Scientist: The target is a DUF4298 domain-containing protein from Flavobacterium: MEKGDSTMTELIKLLELIKSKITADTDLMWTSYNSVEKLIAEIDLNSKLLENNNQQQSLGFFQHLFAPTGTFQEISMQNGWSDEYLKLASEFDTLYENLINKNL

The starting binder is a nanobody, numbered sequentially along its chain: QVQLQESGGGLVQPGGSLRLSCAASGSIFKLNKLGWYRQDPGKGRELVALINYGGRTLYAGSVKGRFTISRDNAKNTVYLEMSSLKPEDTAVYYCNARRPKDEGEPEVFWGQGTQVTVSS

Modelled complex:
Amino acid sequence: MEKGDSTMTELIKLLELIKSKITADTDLMWTSYNSVEKLIAEIDLNSKLLENNNQQQSLGFFQHLFAPTGTFQEISMQNGWSDEYLKLASEFDTLYENLINKNL
Amino acid sequence: QVQLQESGGGLVQPGGSLRLSCAASGSIFKLNKLGWYRQDPGKGRELVALINYGGRTLYAGSVKGRFTISRDNAKNTVYLEMSSLKPEDTAVYYCNARRPKDEGEPEVFWGQGTQVTVSS
């Protein structure tokens, strides 16, 4: 089995877990998003693009959200799941590195 | 160009206090968010505290009630007053500033980091 296929499956699973933390009541005040619906829609669109070989732009989108200054750390802290987020962000960094190294 | 310089780190006993400072210079007008992050070896940078231009603040749960972020806009300086320090607060502390843009991602600026060590 190729590592990239397993890595993509794990990335999608990670994104689903993050998405499950984002509820209608999620506080976005410190982020650049003004609606949960828009955030979820962008996550869904970019997750679909990952599955359909439009990876580079979508990986950049998620890398931005997972950056230390990105939306996911900000909402996790505002909404009480920052410790879990830090573990997920570490997993994302590993998966991201594996994906970009495979494509080199 | 915005340049950030942290100071005030050091070695302190558990229960002690430190005040970190971050002086901003260069093209610094209207920096939208200022903050402190910390990093343990082998981990990502953890958000500790944010302050916006209007003075609203956000804190990580692990530091709320012990740490205070503030800014002095006249001096272009951000502070982190840390009290009741614990060994788990040991980390390199980084100052961060963000400048909003009309379109695209905000410009992000980092300081070089200052070590805080809490140990007997």
């Amino acid at each position: 089995m190729e590592k990239g296929d397993s890595t993509m499956t794990e990335l999608i699973k990670l994104l689903e877990l993050i998405k499950s933390k984002i509820t209608a009541d999620t506080d976005l005040m410190w982020t650049s998003y003004n609606s949960v619906e828009k955030l979820i829609a962008e996550i869904d669109l970019n997750s679909k693009l990952l599955e359909n070989n439009n990876q580079q732009q979508s990986l950049g989108f998620f890398q931005h959200l997972f950056a230390p200054t990105g939306t996911f750390q900000e909402i996790s802290m505002q909404n009480g799941w920052s410790d879990e987020y830090l573990k997920l962000a570490s997993e994302f960094d590993t998966l991201y590195e594996n994906l970009i190294n495979k494509n080199l | 160009q915005v340049q950030l310089q942290e100071s005030g780190g050091g070695l302190v006993q558990p229960g002690g206090s430190l005040r970190l400072s971050c002086a901003a210079s260069g093209s610094i007008f209207k920096l939208n968010k200022l903050g402190w992050y910390r990093q343990d070896p082998g981990k990502g940078r953890e958000l500790v505290a944010l302050i916006n231009y209007g003075g609203r603040t956000l804190y990580a749960g692990s530091v709320k009630g012990r740490f205070t972020i503030s800014r002095d806009n006249a001096k272009n300086t951000v502070y982190l007053e840390m009290s009741s320090l614990k060994p788990e607060d040991t980390a390199v502390y980084y100052c961060n500033a963000r400048r909003p843009k009309d379109e695209g991602e905000p410009e992000v600026f980092w300081g070089q980091g200052t070590q805080v060590t809490v140990s007997s």

Where do they meet?

Colleague: At the target's loop residues W30, P68 and T69 and helical residues including Q73, E74, M77 and Q78. The nanobody uses its three CDR loops and its framework. All structures and binding effects here are computed, so they may be mistaken.

Scientist: Call the best design so far the template. Does T to W at position 57 leave its affinity intact?

Colleague: No, predicted affinity drops sharply. This CDR2 threonine only grazes the target's W30. With tryptophan there is no reliable docking, perhaps because the ring is too bulky.

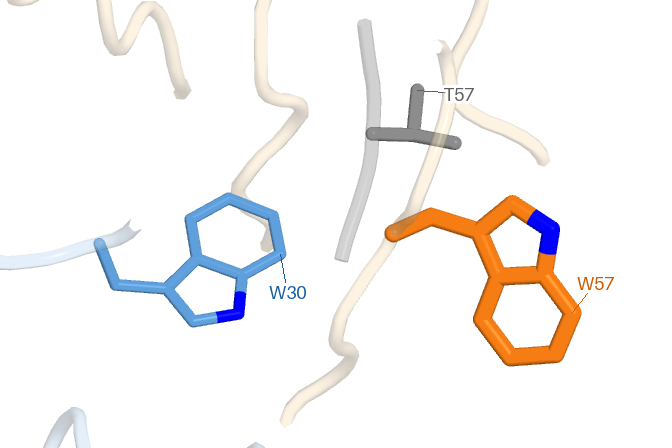
T to W at position 57 near target W30, with the old side chain gray, the new one orange and the target blue. In every panel, a dashed line is a polar contact in that particular model; the text goes by what most predictions agree on, which may be fewer bonds.

Scientist: True or false: N to Q at 96 with E to N at 105 strengthens binding.

Colleague: False; predicted binding gets much weaker. In CDR3, N96 brushes the target's T69 and E105 rests against its H64. The candidate has no dependable placement, and either change could be responsible.

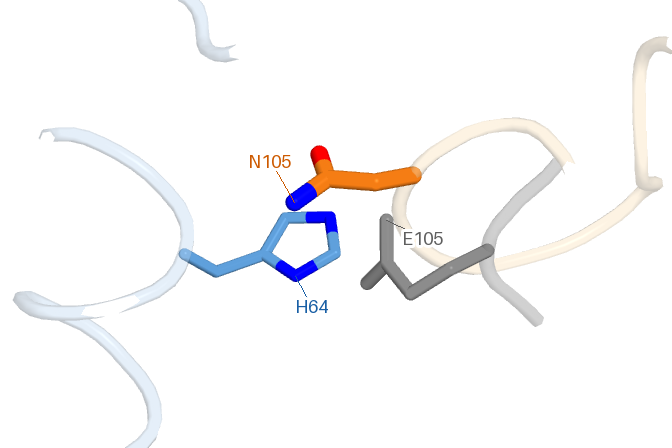
E to N at 105 near target H64, overlaid on the template's pose.

Scientist: Is the candidate with I to Q at 51 the better binder?

Colleague: No, it is predicted far worse, with an uncertain binding mode. I51 hardly reaches the target's W30, so a polar glutamine may instead be disturbing the hydrophobic support beneath CDR2.

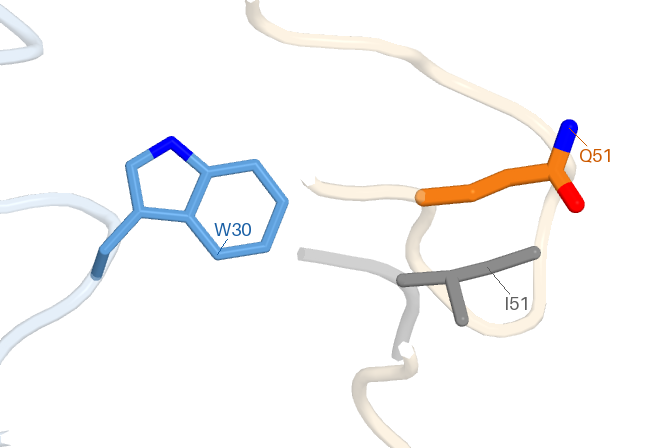
I to Q at 51 near target W30.

Scientist: Does affinity survive N to Y at 52, R to L at 56 and L to D at 58?

Colleague: No, predicted affinity falls steeply. All three CDR2 residues border the target's W30, R56 only lightly, and L58 also meets its M77 and Q78. No credible complex emerges. A charge beside that greasy surface could be costly, but the changes can't be separated.

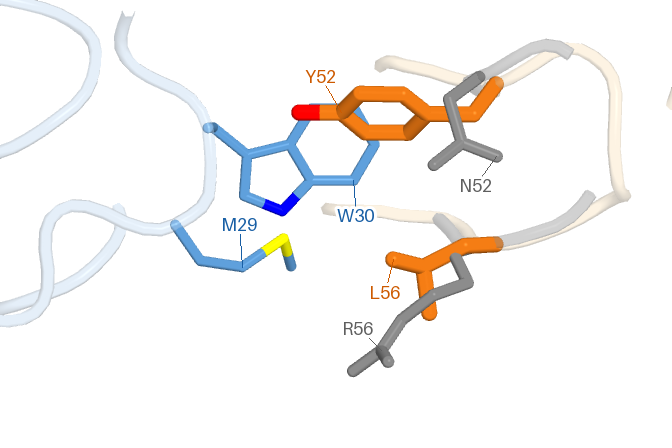
R to L at 56 and N to Y at 52 near target M29 and W30, overlaid on the template's pose.

Scientist: True or false: L to F at 58 improves binding.

Colleague: False; modelled binding is far weaker. Leucine fits against the target's W30, M77 and Q78, whereas phenylalanine leaves the docking unresolved. The rigid ring probably lacks room.

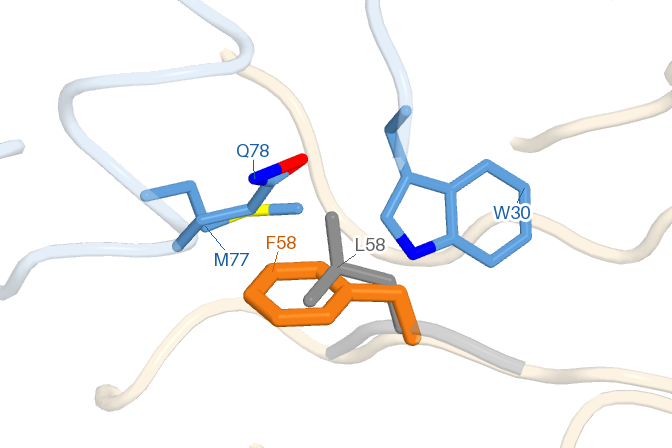
L to F at 58 near target W30, M77 and Q78, overlaid on the template's pose.

Scientist: Do T to V at 57, L to Y at 58 and E to Y at 105 make a better binder?

Colleague: No, a far worse one is predicted, with no trustworthy arrangement replacing the contacts around the target's W30 and H64. Another ring at 58 is a suspect, though not tested alone here.

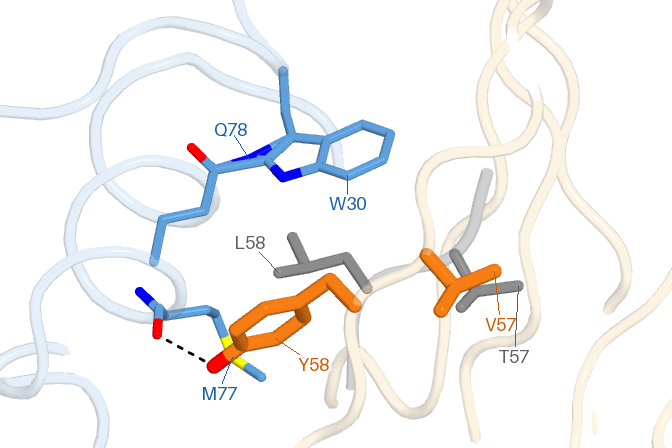
L to Y at 58 and T to V at 57 near target W30, M77 and Q78.

Scientist: Is affinity preserved with K to E at 33, L to E at 58 and E to T at 105?

Colleague: No, a large drop is predicted, and the docking becomes doubtful. K33 in CDR1 lies against the target's W30, hydrogen-bonds to its backbone and forms a salt bridge with its E74. Glutamate would turn that attraction into repulsion, although the other changes may contribute.

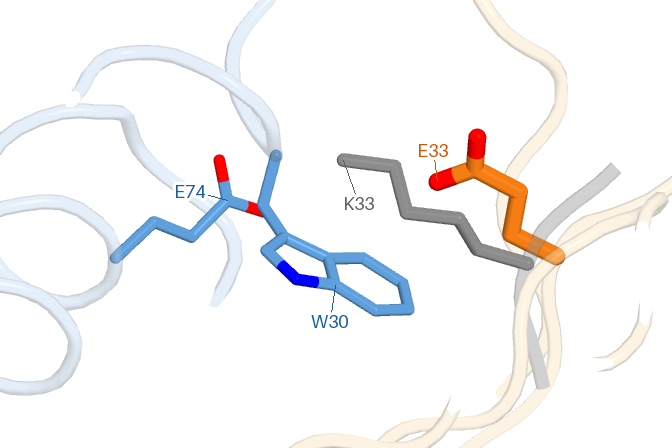
K to E at 33 near target W30 and E74, overlaid on the template's pose.

Scientist: True or false: L to I at 50 tightens binding.

Colleague: False; predicted binding weakens greatly. L50 in CDR2 presses against the target's W30, and isoleucine yields no convincing fit. Both are hydrophobic, so branching closer to the backbone may be the problem.

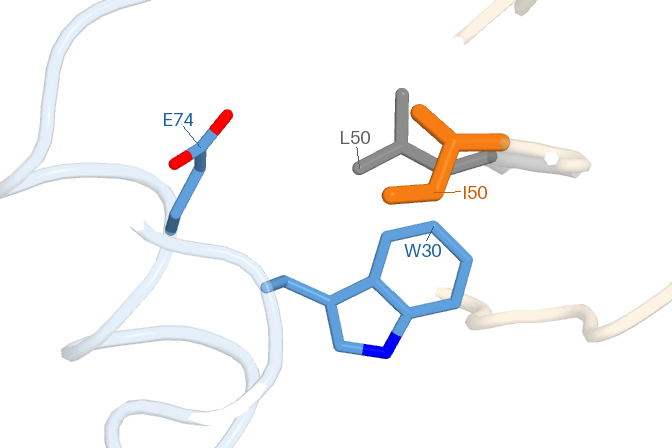
L to I at 50 near target W30 and E74, overlaid on the template's pose.

Scientist: Is L to A at 58 better for binding?

Colleague: Yes, it is predicted better and becomes the template. Alanine keeps the target's W30 but gives up M77 and Q78, and the binder's W110 loses P68. In exchange, the binder's L47, L50 and R56 gain the target's E74, M77 and M29, respectively. A smaller side chain seems to let its neighbours settle closer.

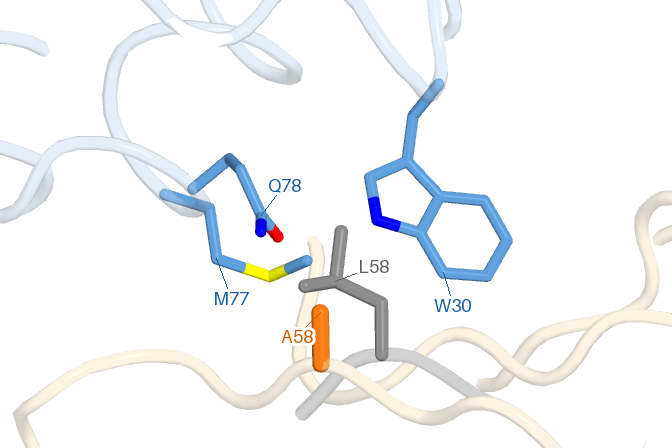
L to A at 58 near target W30, M77 and Q78.

Scientist: Do G to P at 104 and P to E at 106 leave affinity intact?

Colleague: Predicted affinity actually increases, and both join the template. Neither CDR3 position had a lasting contact. Now P104 skims the target's H64, E106 stays free, and the binder's W110 regains the target's P68. Moving the proline may reshape the loop, but neither change can take sole credit.

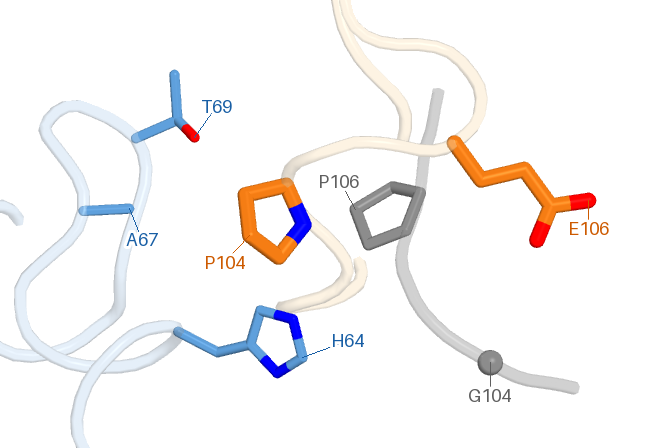
G to P at 104 and P to E at 106 near target H64, A67 and T69, with the old binder overlaid on the new pose.

Scientist: True or false: A to F at 58 strengthens binding.

Colleague: False; predicted binding is much weaker. Alanine's contact with the target's W30 gives way to an uncertain docking, again suggesting too little space for a ring.

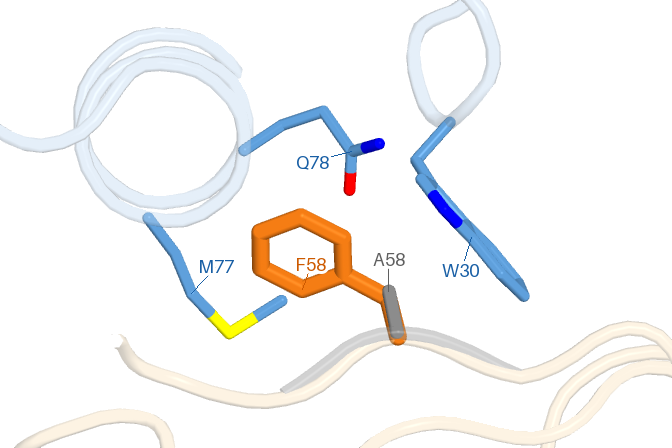
A to F at 58 near target W30, M77 and Q78, overlaid on the template's pose.

Scientist: Is the candidate with F to S at 29, L to F at 31 and T to S at 57 the better binder?

Colleague: Yes, predicted better, and all three carry forward. The two CDR1 positions make no persistent target contact before or after, and serine grazes the target's W30 as threonine did. The contacts don't explain the gain.

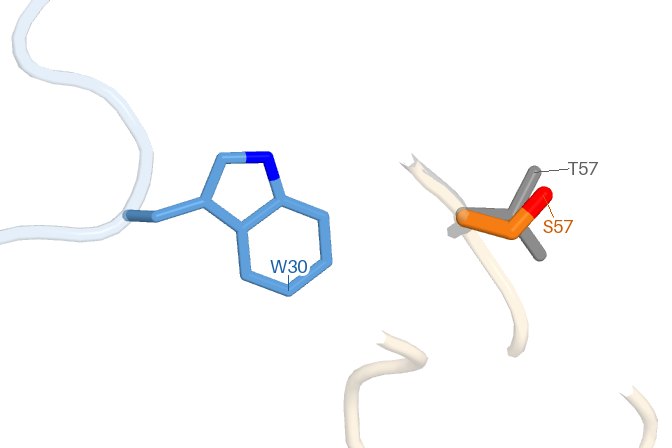
T to S at 57 near target W30.

Scientist: Does I to L at 51 preserve affinity?

Colleague: No, predicted affinity drops. Both residues just brush the target's W30. Given the glutamine result, isoleucine's particular shape may matter within the nanobody itself.

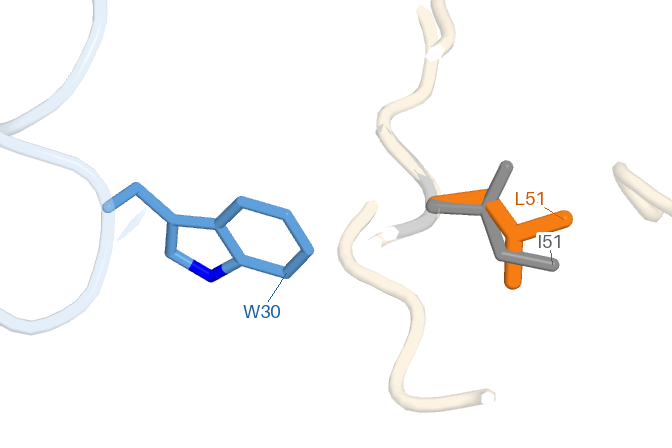
I to L at 51 near target W30.

Scientist: True or false: R to S at 98 improves binding.

Colleague: False; modelled binding gets weaker. This CDR3 arginine leans on the target's T69, hydrogen-bonds to its backbone and forms a salt bridge with E74. Serine, short and uncharged, keeps none of that.

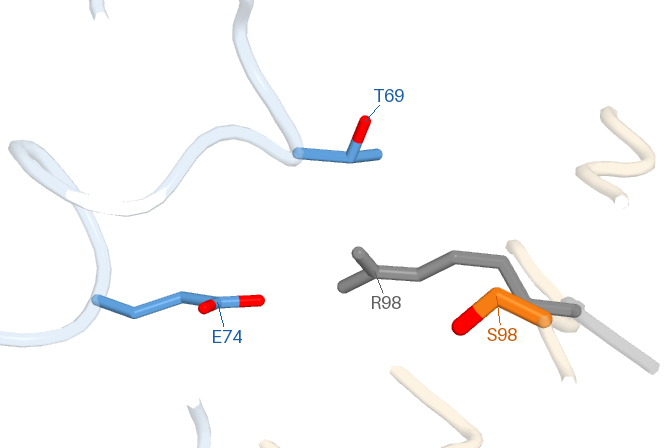
R to S at 98 near target T69 and E74.

Scientist: Is going back from S to T at 57 better?

Colleague: No, it is predicted comparable, so the template keeps serine. Either touches the target's W30 only lightly. The earlier gain therefore probably comes from one or both CDR1 changes.

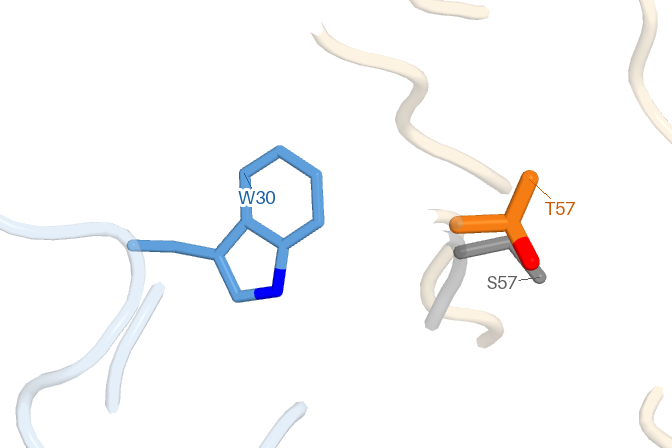
S to T at 57 near target W30.

Scientist: Does affinity hold with N to L at 52, S to V at 57 and A to L at 58?

Colleague: No, predicted affinity falls sharply. All three keep their contact with the target's W30, the binder's R56 gains it, and L58 adds the target's Q78. But the binder's K33, L47 and L50 lose their packing against W30, E74 and M77, respectively. Those last two contacts arrived with A58, so leucine may be wedging the surfaces apart, though it isn't the only change.

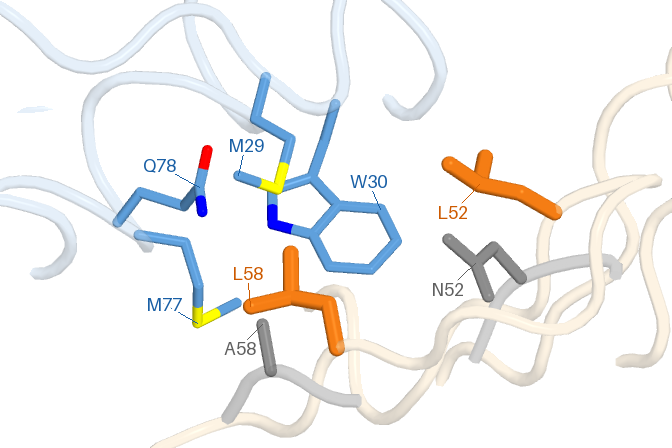
A to L at 58 and N to L at 52 near target M29, W30, M77 and Q78.

Scientist: True or false: L to E at 50 strengthens binding.

Colleague: False; predicted binding is far weaker, with no reliable docking. L50 now spans the target's W30 and M77. Glutamate would probably bury a charge there, near the target's acidic E74.

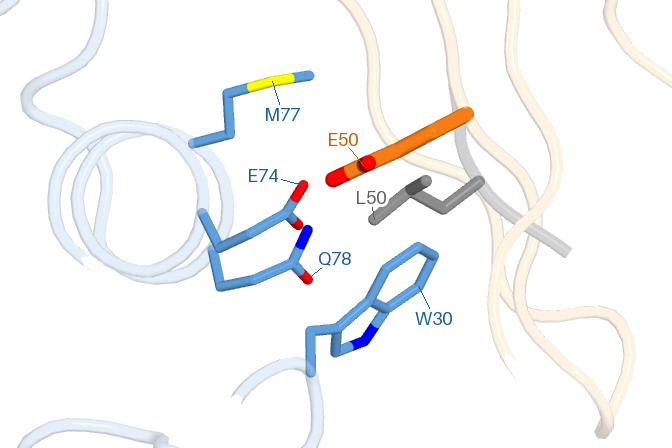
L to E at 50 near target W30, E74, M77 and Q78, overlaid on the template's pose.

Scientist: Do L to G at 50, S to Q at 57 and Y to G at 59 give a better binder?

Colleague: No, it is predicted far worse. G50 loses the target's M77 and scarcely reaches W30, Q57 drifts off W30, and position 59 still just skims M77. A cavity at 50 is plausible, but two glycines could also loosen CDR2.

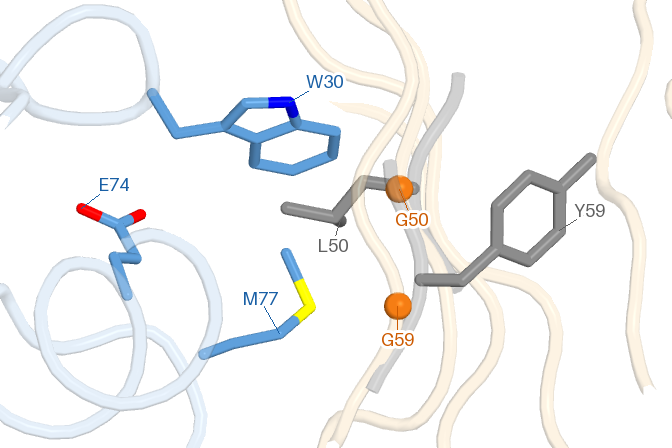
L to G at 50 and Y to G at 59 near target W30, E74 and M77.

Scientist: Which design is best overall?

Colleague: The template carrying S29, F31, S57, A58, P104 and E106, predicted to bind far better than the start, with a confidently modelled interface: QVQLQESGGGLVQPGGSLRLSCAASGSISKFNKLGWYRQDPGKGRELVALINYGGRSAYAGSVKGRFTISRDNAKNTVYLEMSSLKPEDTAVYYCNARRPKDEPEEEVFWGQGTQVTVSS

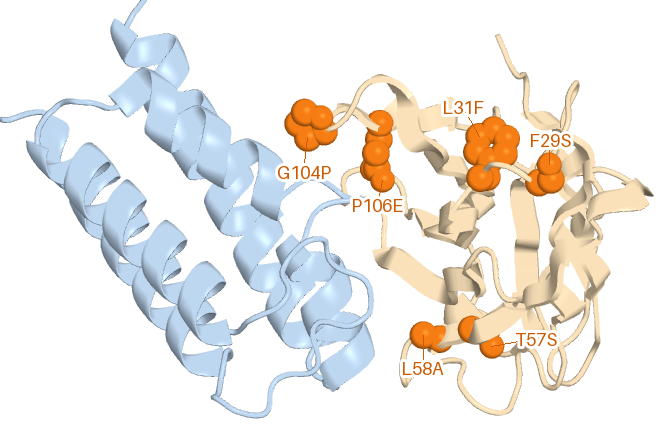
The final complex, with the target pale blue, the binder pale orange and side chains differing from the start as orange spheres.

Scientist: So what does this target want from a binder?

Colleague: The predictions favor a close fit around its W30 and M77, with leucine at binder position 50 and a small alanine at 58, supported by isoleucine at 51 and serine or threonine at 57. They favor long, positive side chains that pair with its E74 and hydrogen-bond to its backbone: R98 and, less directly tested, K33.

The binder's R45, L47, A60 and W110 cover the target's P68, T69, Q73 and M77, though none is varied here. Residues with little or no contact in CDR1 and CDR3 also appear to matter. The predictions argue against rings at 57 or 58, acidic side chains facing W30 and E74, and even conservative swaps at 50 and 51.